Mutating a minibinder against an M23 family metallopeptidase

A site built largely from loops, with prolines and other apolar residues lying among arginines, poses a problem of chemical balance. Every group that a binder buries there must shed its water, and packing, hydrogen bonds or charge pairing must make the exchange worthwhile. The site considered here belongs to an M23 family metallopeptidase from Streptomycetaceae, and the binder is a 64-residue minibinder. All structures and binding effects described below are computed, and none is measured.

Target sequence: MTFTTTMLLTLLTAALLTTAPALGGALPAPAPARGCTAERCWPVPGPGVRGRPVILRAFEPPPTPWAAGHRGVDLWAAPGTPVRAAAAGEVIFTGEVGGIPVVVIGLPGGLRTTYEPVRATVPRGTRVTAGQQVGLLASGLPHCPGPCLHWGLLRGEVYLDPLTLLPPALRRSGPSRLLPPPEYGPLTRRPAPGGRPGRLRAGPW

Starting binder: MIFKKDDGAVTSTVDLEKRKVTFDSFGHRLTLPIRSYEILDDDTVRVTYVSDSRSQPLEARRVR

Folding the sequences together gives this model.
Amino acid sequence: MTFTTTMLLTLLTAALLTTAPALGGALPAPAPARGCTAERCWPVPGPGVRGRPVILRAFEPPPTPWAAGHRGVDLWAAPGTPVRAAAAGEVIFTGEVGGIPVVVIGLPGGLRTTYEPVRATVPRGTRVTAGQQVGLLASGLPHCPGPCLHWGLLRGEVYLDPLTLLPPALRRSGPSRLLPPPEYGPLTRRPAPGGRPGRLRAGPW
Amino acid sequence: MIFKKDDGAVTSTVDLEKRKVTFDSFGHRLTLPIRSYEILDDDTVRVTYVSDSRSQPLEARRVR
Repeated sequence: MTFTTTMLLTLLTAALLTTAPALGGALPAPAPARGCTAERCWPVPGPGVRGRPVILRAFEPPPTPWAAGHRGVDLWAAPGTPVRAAAAGEVIFTGEVGGIPVVVIGLPGGLRTTYEPVRATVPRGTRVTAGQQVGLLASGLPHCPGPCLHWGLLRGEVYLDPLTLLPPALRRSGPSRLLPPPEYGPLTRRPAPGGRPGRLRAGPW
Repeated sequence: MIFKKDDGAVTSTVDLEKRKVTFDSFGHRLTLPIRSYEILDDDTVRVTYVSDSRSQPLEARRVR
């Protein structure tokens, strides 16, 4: 009689490996993507708090339709950067305007957003959610000193500030939690005040 | 003093001695002046950098 006891222990061990509990209700909803809330996104990533991009030039409404101004917001971004819809809507235009690739997304309330220079990665008629990629940033806007996204908001023929699409929490600066600093030597010197002559004791060493 | 923030898409480098911040995204660099800063602790700075004559906030951490 030299069987059975050892095999029962191995079967019980194998059964335990297959019974990991499902934690279906315990997991929190995933955090929104960086630069986004559930319903609104920055169209390009950035280094700021909550992914705020570098704003190169803010909206400056022209006082009349023909006057000088800035009819959108310029966001610094590298060519090839994925460009995301700032809000849910429908892609109503893709193509070139004056040799510049443009994407336009229609929003509720007679609004539309514009994205240039952007080569569309979705066709006209595509319904998009906030944060869904709609294209890739192209190079060469004439009015930017380097690569940028020109982001616009319109109702009819009236230009509006596209930042008004974003909730204050997404636009606002605030303390971010940073990575722990690298461990370096403890030889932190006091900032030299620089402006005072050497003390009498310190002068001749 | 050099402080950095890296969020995967953009690396930010703060040089308080030169009063500049440099952003790097896919090898493209942009350097902007710092208007003001506040040292929050030994490892953390909050800066306000200037673009288009307007101030924008950034927090970065020390690299020694």

Each round mutates the parent, meaning the best design so far, and is judged against it. Mutations always refer to the binder. The starting design cannot be placed on the target with confidence.

1. The variant carrying p.Arg29Leu and p.Leu30Glu is predicted to be a weaker binder than the parent. These adjacent changes in strand 4 remove a positive charge and put a negative one where a hydrophobic side chain stood. Neither design has a reliable pose, so contacts cannot explain the loss. Both mutations are dropped.

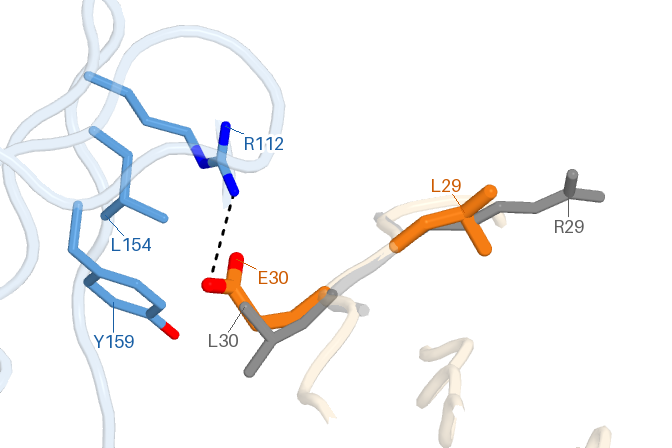
Close-up of p.Arg29Leu and p.Leu30Glu with target Arg112, Leu154 and Tyr159, the old binder laid onto the new pose, showing old side chains in gray, new ones in orange and target residues in blue. The close-ups each come from a single predicted structure, whose polar contacts are dashed; a bond that most other predictions lack is treated as absent in the text.

2. Introducing p.Phe23Ile lowers the binder's predicted affinity. A flat aromatic ring in strand 3 gives way to a smaller, branched side chain. Lost packing surface is a possible cause, although the placement is too uncertain to identify a partner. Phe23 stays.

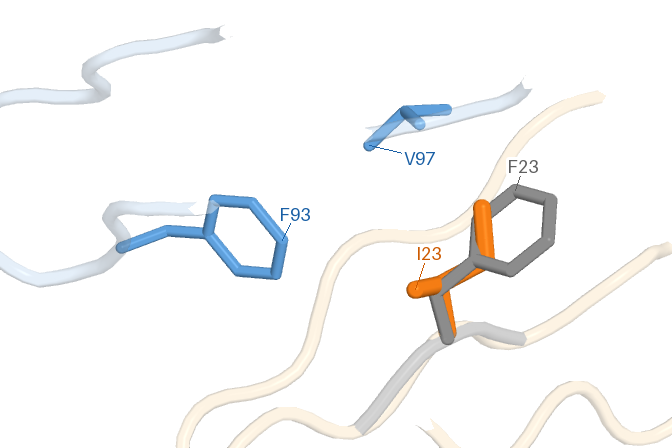
The p.Phe23Ile mutation with target Phe93 and Val97, the old binder laid onto the new pose.

3. Judged against the parent, p.Tyr49Asn with p.Asp52Glu confers diminished binding in the model. Strand 6 exchanges an aromatic ring for a small amide, while a loop carboxylate gains a methylene of reach. With no dependable pose, the cause remains open, and the pair is discarded.

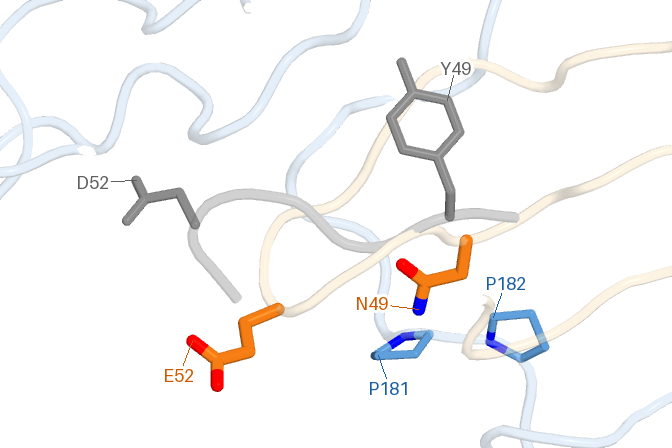
The p.Tyr49Asn and p.Asp52Glu mutations with target Pro181 and Pro182, the old binder laid onto the new pose.

4. The mutation p.Ala9Val seems binding-neutral in the prediction. The parent's loop alanine has no assignable partner, whereas the valine rests against target Pro45. This apolar pairing is chemically reasonable but brings no clear advantage, so alanine is retained.

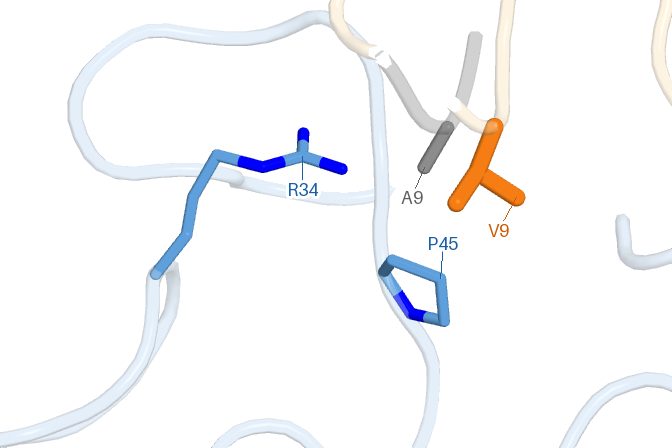
The p.Ala9Val mutation beside target Arg34 and Pro45.

5. The p.His28Phe variant is about the same as the parent in computed binding. The strand 4 side chain remains aromatic but loses its hydrogen-bonding nitrogens. Neither ring can be located reliably on the target, and the parent stands.

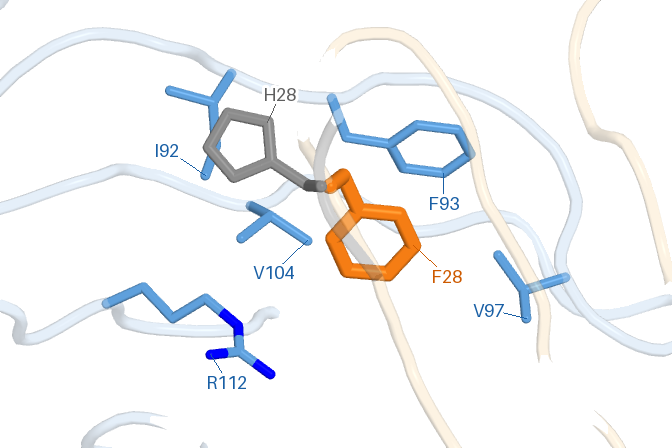
The p.His28Phe mutation with target Ile92, Phe93, Val97, Val104 and Arg112, the old binder laid onto the new pose.

6. Introducing p.Leu32Phe leaves predicted affinity essentially unchanged. This strand 4 position stays hydrophobic while becoming larger and flatter. The binding geometry is unresolved both before and after, and the mutation is not kept.

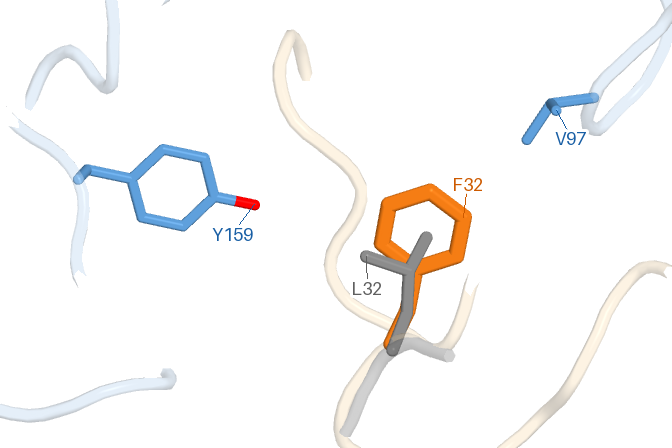
The p.Leu32Phe mutation with target Val97 and Tyr159, the old binder laid onto the new pose.

7. Relative to the parent, p.Ser51Asn with p.Arg61Ser confers no appreciable change in modelled binding. An amide replaces a hydroxyl in strand 6, and strand 7 loses a positive charge. No trustworthy contacts emerge, and the starting design remains the parent.

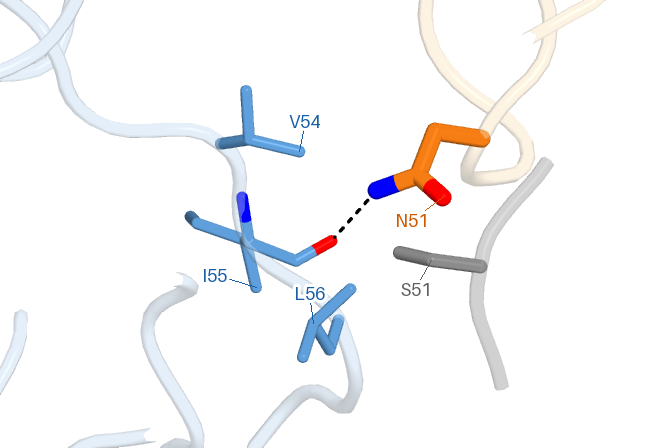
The p.Ser51Asn mutation with target Val54, Ile55 and Leu56.

8. The mutation p.Pro57Asp seems to help predicted binding. Where the parent has no settled pose, the new aspartate in strand 7 lies against target Gly174. Proline restricts the backbone and lacks an amide hydrogen, so its removal may let the strand fit the target more readily, whatever the carboxylate itself contributes. This variant becomes the parent.

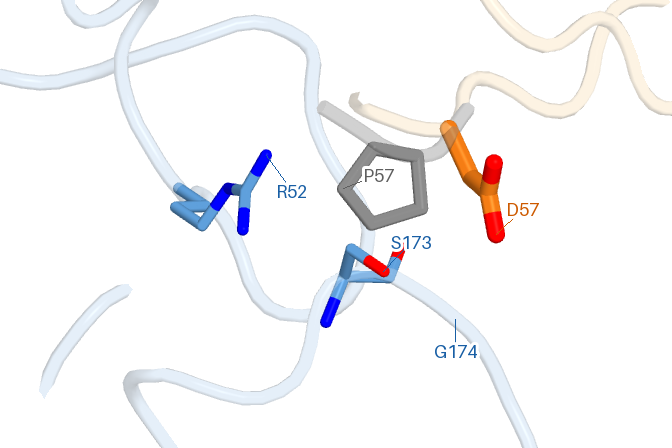
The p.Pro57Asp mutation with target Arg52, Ser173 and Gly174.

9. The variant combining p.Val10Trp and p.Ser51Ile is predicted to be a far weaker binder than the parent. In the parent, Val10 of strand 2 nestles against target Pro47 and Trp76, and Ser51 of strand 6 hydrogen-bonds to the backbone of target Ile55. The variant can no longer be placed reliably. Tryptophan may be too bulky, and isoleucine has no hydroxyl to offer, but the two effects cannot be separated. Both are rejected.

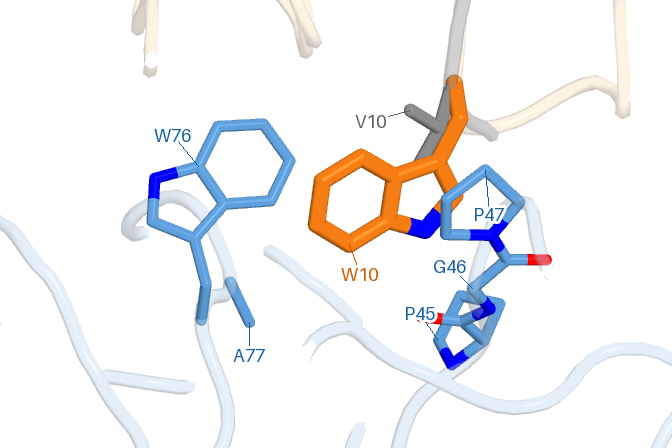
The p.Val10Trp mutation with target Pro45, Gly46, Pro47, Trp76 and Ala77, the variant laid onto the earlier design's pose.

10. Introducing p.Lys5Gln and p.Ser12Ala raises predicted affinity. Lys5 in strand 1 hydrogen-bonds to the backbone of target Pro47 but sits near the like charge of target Arg34; the neutral glutamine simply packs against Pro47. Binder position 12, in strand 2, only grazes that proline in either form. Elsewhere, binder Gln56 gains contact with target Ile55, and binder Asp52 loses contact with target Leu56. Relief of charge repulsion is a plausible explanation, though neither mutation is tested alone. Both are carried forward.

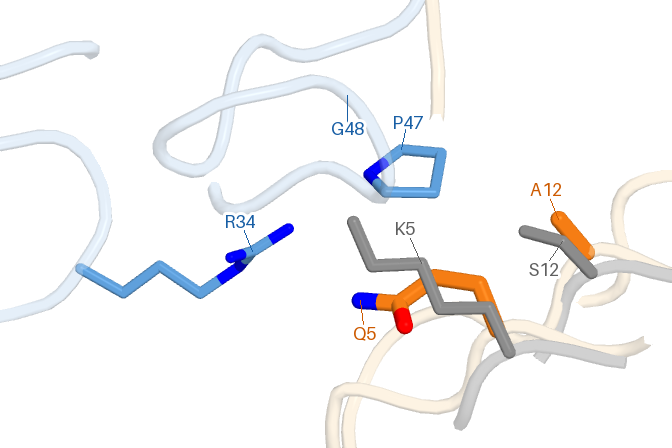
The p.Lys5Gln and p.Ser12Ala mutations with target Arg34, Pro47 and Gly48.

11. Compared with the parent, p.His28Tyr confers diminished computed binding. Histidine and tyrosine both reach from strand 4 to target Ala78, Pro79 and Pro147, so the contacts do not explain the decline. The larger ring may fit less comfortably in this particular parent, which is kept.

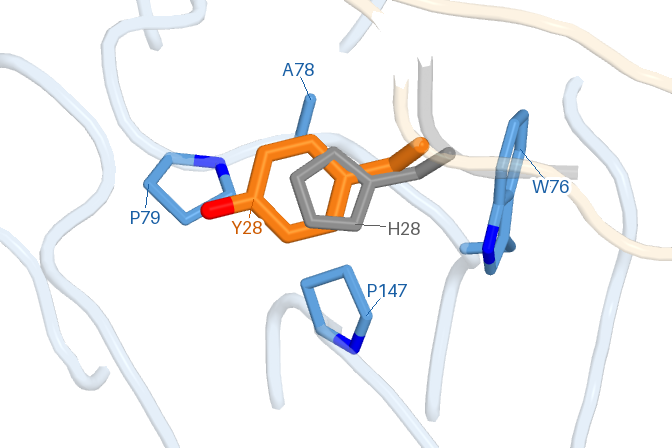
The p.His28Tyr mutation with target Trp76, Ala78, Pro79 and Pro147.

12. The mutation p.Arg54Leu seems to help modelled binding greatly. The arginine in strand 7 touches target Ala58, whereas leucine settles against target Ile55. Binder Leu30 and Ser51 now pack against target Leu56, and the serine's hydrogen bond moves from the backbone of Ile55 to that of Leu56. An aliphatic side chain probably suits this hydrophobic stretch better than a charged one, which is costly to strip of water. The variant becomes the parent.

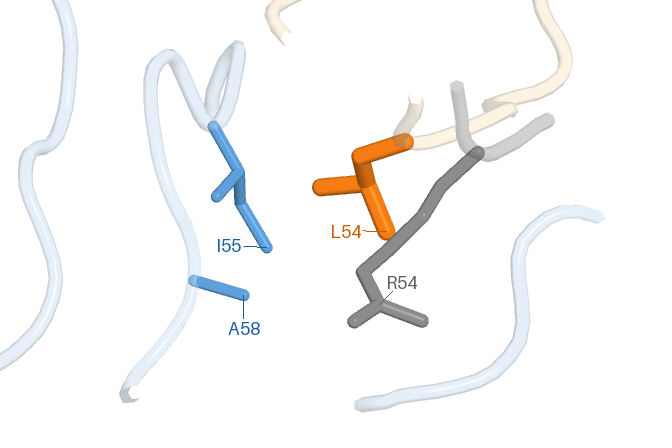
The p.Arg54Leu mutation with target Ile55 and Ala58.

13. The variant bearing p.Ser25Val and p.Asp52Ser is expected to be a far weaker binder than the parent. Beforehand, Ser25 in strand 3 lies against target Trp76, and the loop residue Asp52 forms a salt bridge with target Arg57, despite the nearby negative charge of target Glu60. Afterwards, no dependable pose remains. Loss of the salt bridge, crowding of the tryptophan by valine, or both could be responsible. Neither mutation is retained.

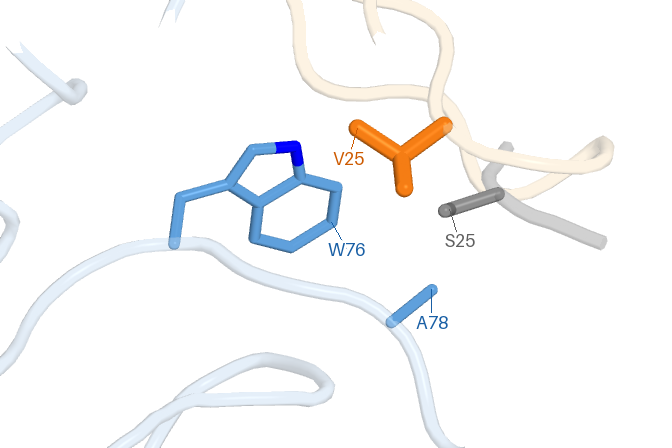
The p.Ser25Val mutation with target Trp76 and Ala78.

14. Introducing p.Leu40Phe keeps predicted affinity about where it was. The pose shifts, but neither side chain at this strand 5 position makes a lasting contact with the target, which probably accounts for the indifference. Leucine stays.

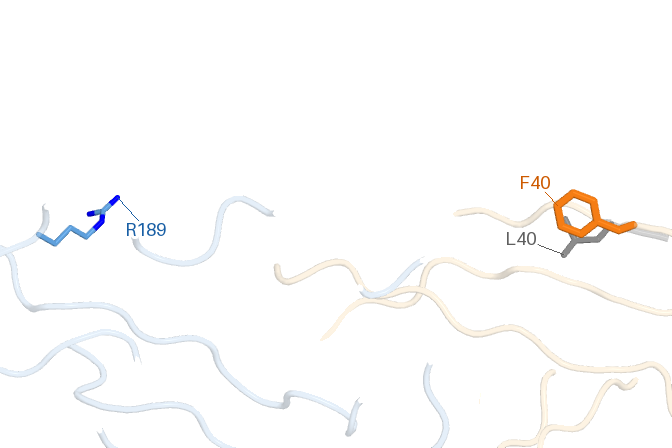
The p.Leu40Phe mutation with target Arg189.

15. Judged against the parent, p.Phe23Trp with p.Glu38Pro confers sharply diminished binding in the model. Tryptophan in strand 3 meets the same target residues as phenylalanine, namely Pro47, Val54 and Trp76, while proline in strand 5 gives up a glancing contact with target Arg190. The binder shifts: its Asp7 gains packing and a hydrogen bond at the backbone of target Gly46, and its Ala12 closes on target Pro47, but its Asp52 loses the salt bridge to target Arg57. The larger ring may displace the binder, or proline may distort its strand. The pair is dropped.

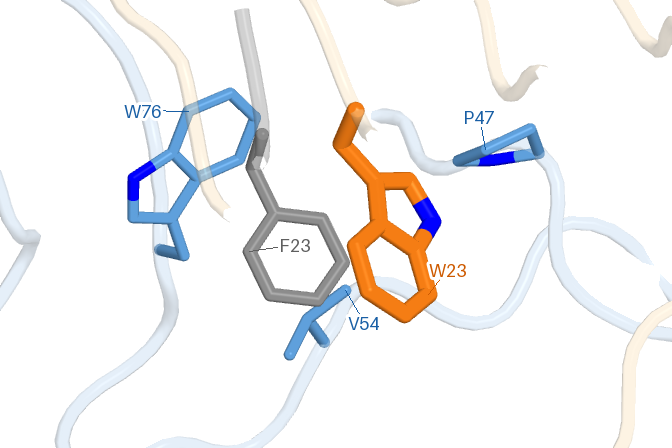
The p.Phe23Trp mutation with target Pro47, Val54 and Trp76.

16. Together, p.His28Phe and p.Leu54Arg seem to hurt predicted binding severely. Phenylalanine keeps the histidine's contacts with target Ala78, Pro79 and Pro147, while the restored arginine leaves target Ile55 for Ala58. As the pose shifts, binder Leu30 and Ser51 stop packing against target Leu56, and the salt bridge to target Arg57 breaks. Hydrogen bonds from binder Ser51 and Asp52 to the target backbone at Ile55 and Ala58, respectively, apparently do not compensate. This largely reverses round 12, which suggests a role for the arginine, although phenylalanine may contribute. The parent is unchanged.

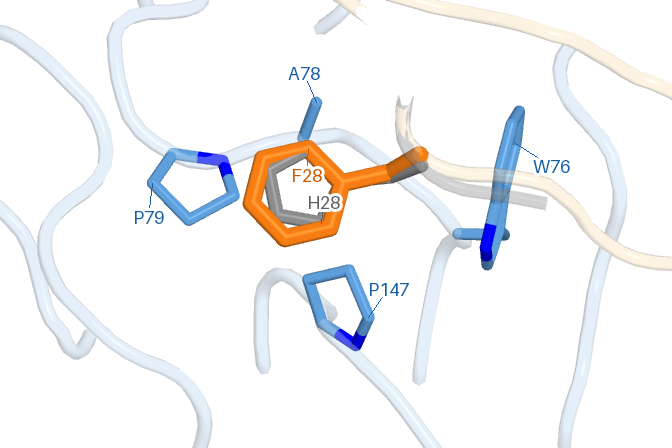
The p.His28Phe mutation with target Trp76, Ala78, Pro79 and Pro147.

17. The variant with p.Phe26Met and p.His28Tyr is predicted to be a stronger binder than the parent. The loop phenylalanine touches target Ala78, and the flexible methionine reaches both Ala78 and Thr81. Tyrosine keeps the histidine's partners, target Ala78, Pro79 and Pro147. Since tyrosine alone is unfavorable in round 11, methionine may make room for it or outweigh its cost. However, methionine is never tested alone, and the parent has since acquired Leu54. Both mutations are kept.

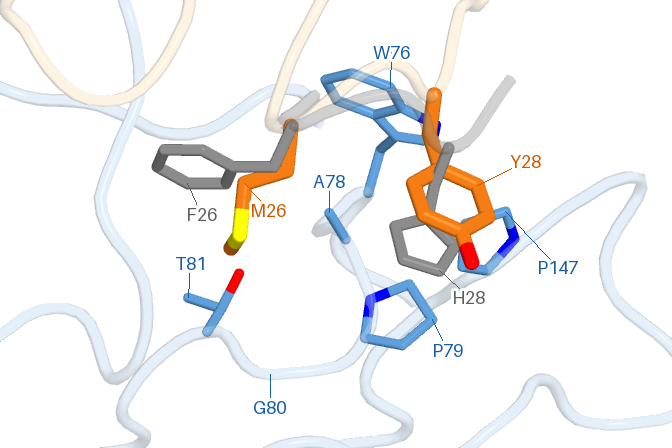
The p.Phe26Met and p.His28Tyr mutations with target Trp76, Ala78, Pro79, Gly80, Thr81 and Pro147.

The best design overall is that of round 17, which carries p.Lys5Gln, p.Ser12Ala, p.Phe26Met, p.His28Tyr, p.Arg54Leu and p.Pro57Asp. It is predicted to bind far better than the starting design, and its interface is modelled with confidence.

Final binder: MIFKQDDGAVTATVDLEKRKVTFDSMGYRLTLPIRSYEILDDDTVRVTYVSDSLSQDLEARRVR

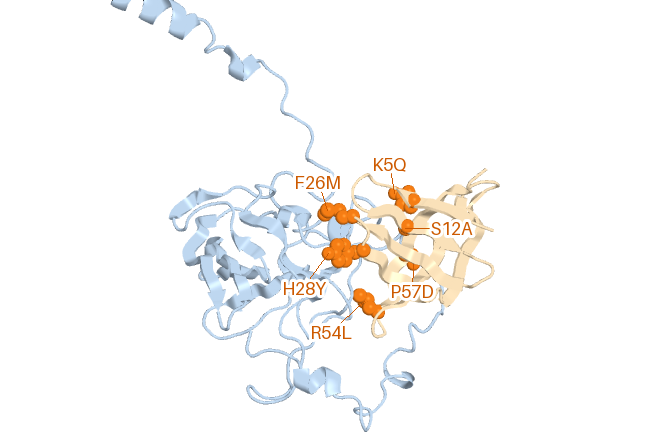
The final complex, with the target in pale blue, the binder in pale orange and side chains that differ from the start as orange spheres.

Against this target, the predictions favor well-sized hydrophobic side chains bordered by specific polar contacts. Binder Val10 and Phe23 cover target Pro47 and Trp76, supported by Leu58 at the proline and the small Ser25 at the tryptophan. Binder Leu54 and Leu30 meet target Ile55 and Leu56, and leucine in place of arginine at position 54 gives the largest predicted gain of any round. Binder Met26 and Tyr28 are favored as a pair on the surface around target Ala78.

Among the polar contacts, binder Asp7 and Asp52 form salt bridges with target Arg34 and Arg57, and neutral Gln5 avoids a like charge near Arg34. Binder Ser51 and Gln56 hydrogen-bond to the target backbone at Leu56 and Ile55, and the glutamine also bonds to target Arg52. Binder Asp57, preferred over proline, makes a backbone hydrogen bond to target Ser173, while binder Arg46 rests against target Pro175.

The predictions disfavor arginine at binder position 54 and, at least in the starting design, isoleucine at 23. More tentatively, because the evidence comes from paired mutations, they argue against tryptophan at 10 or 23, branched apolar residues at 25 or 51, a charge at 30, proline at 38, and the loss of aspartate at 52.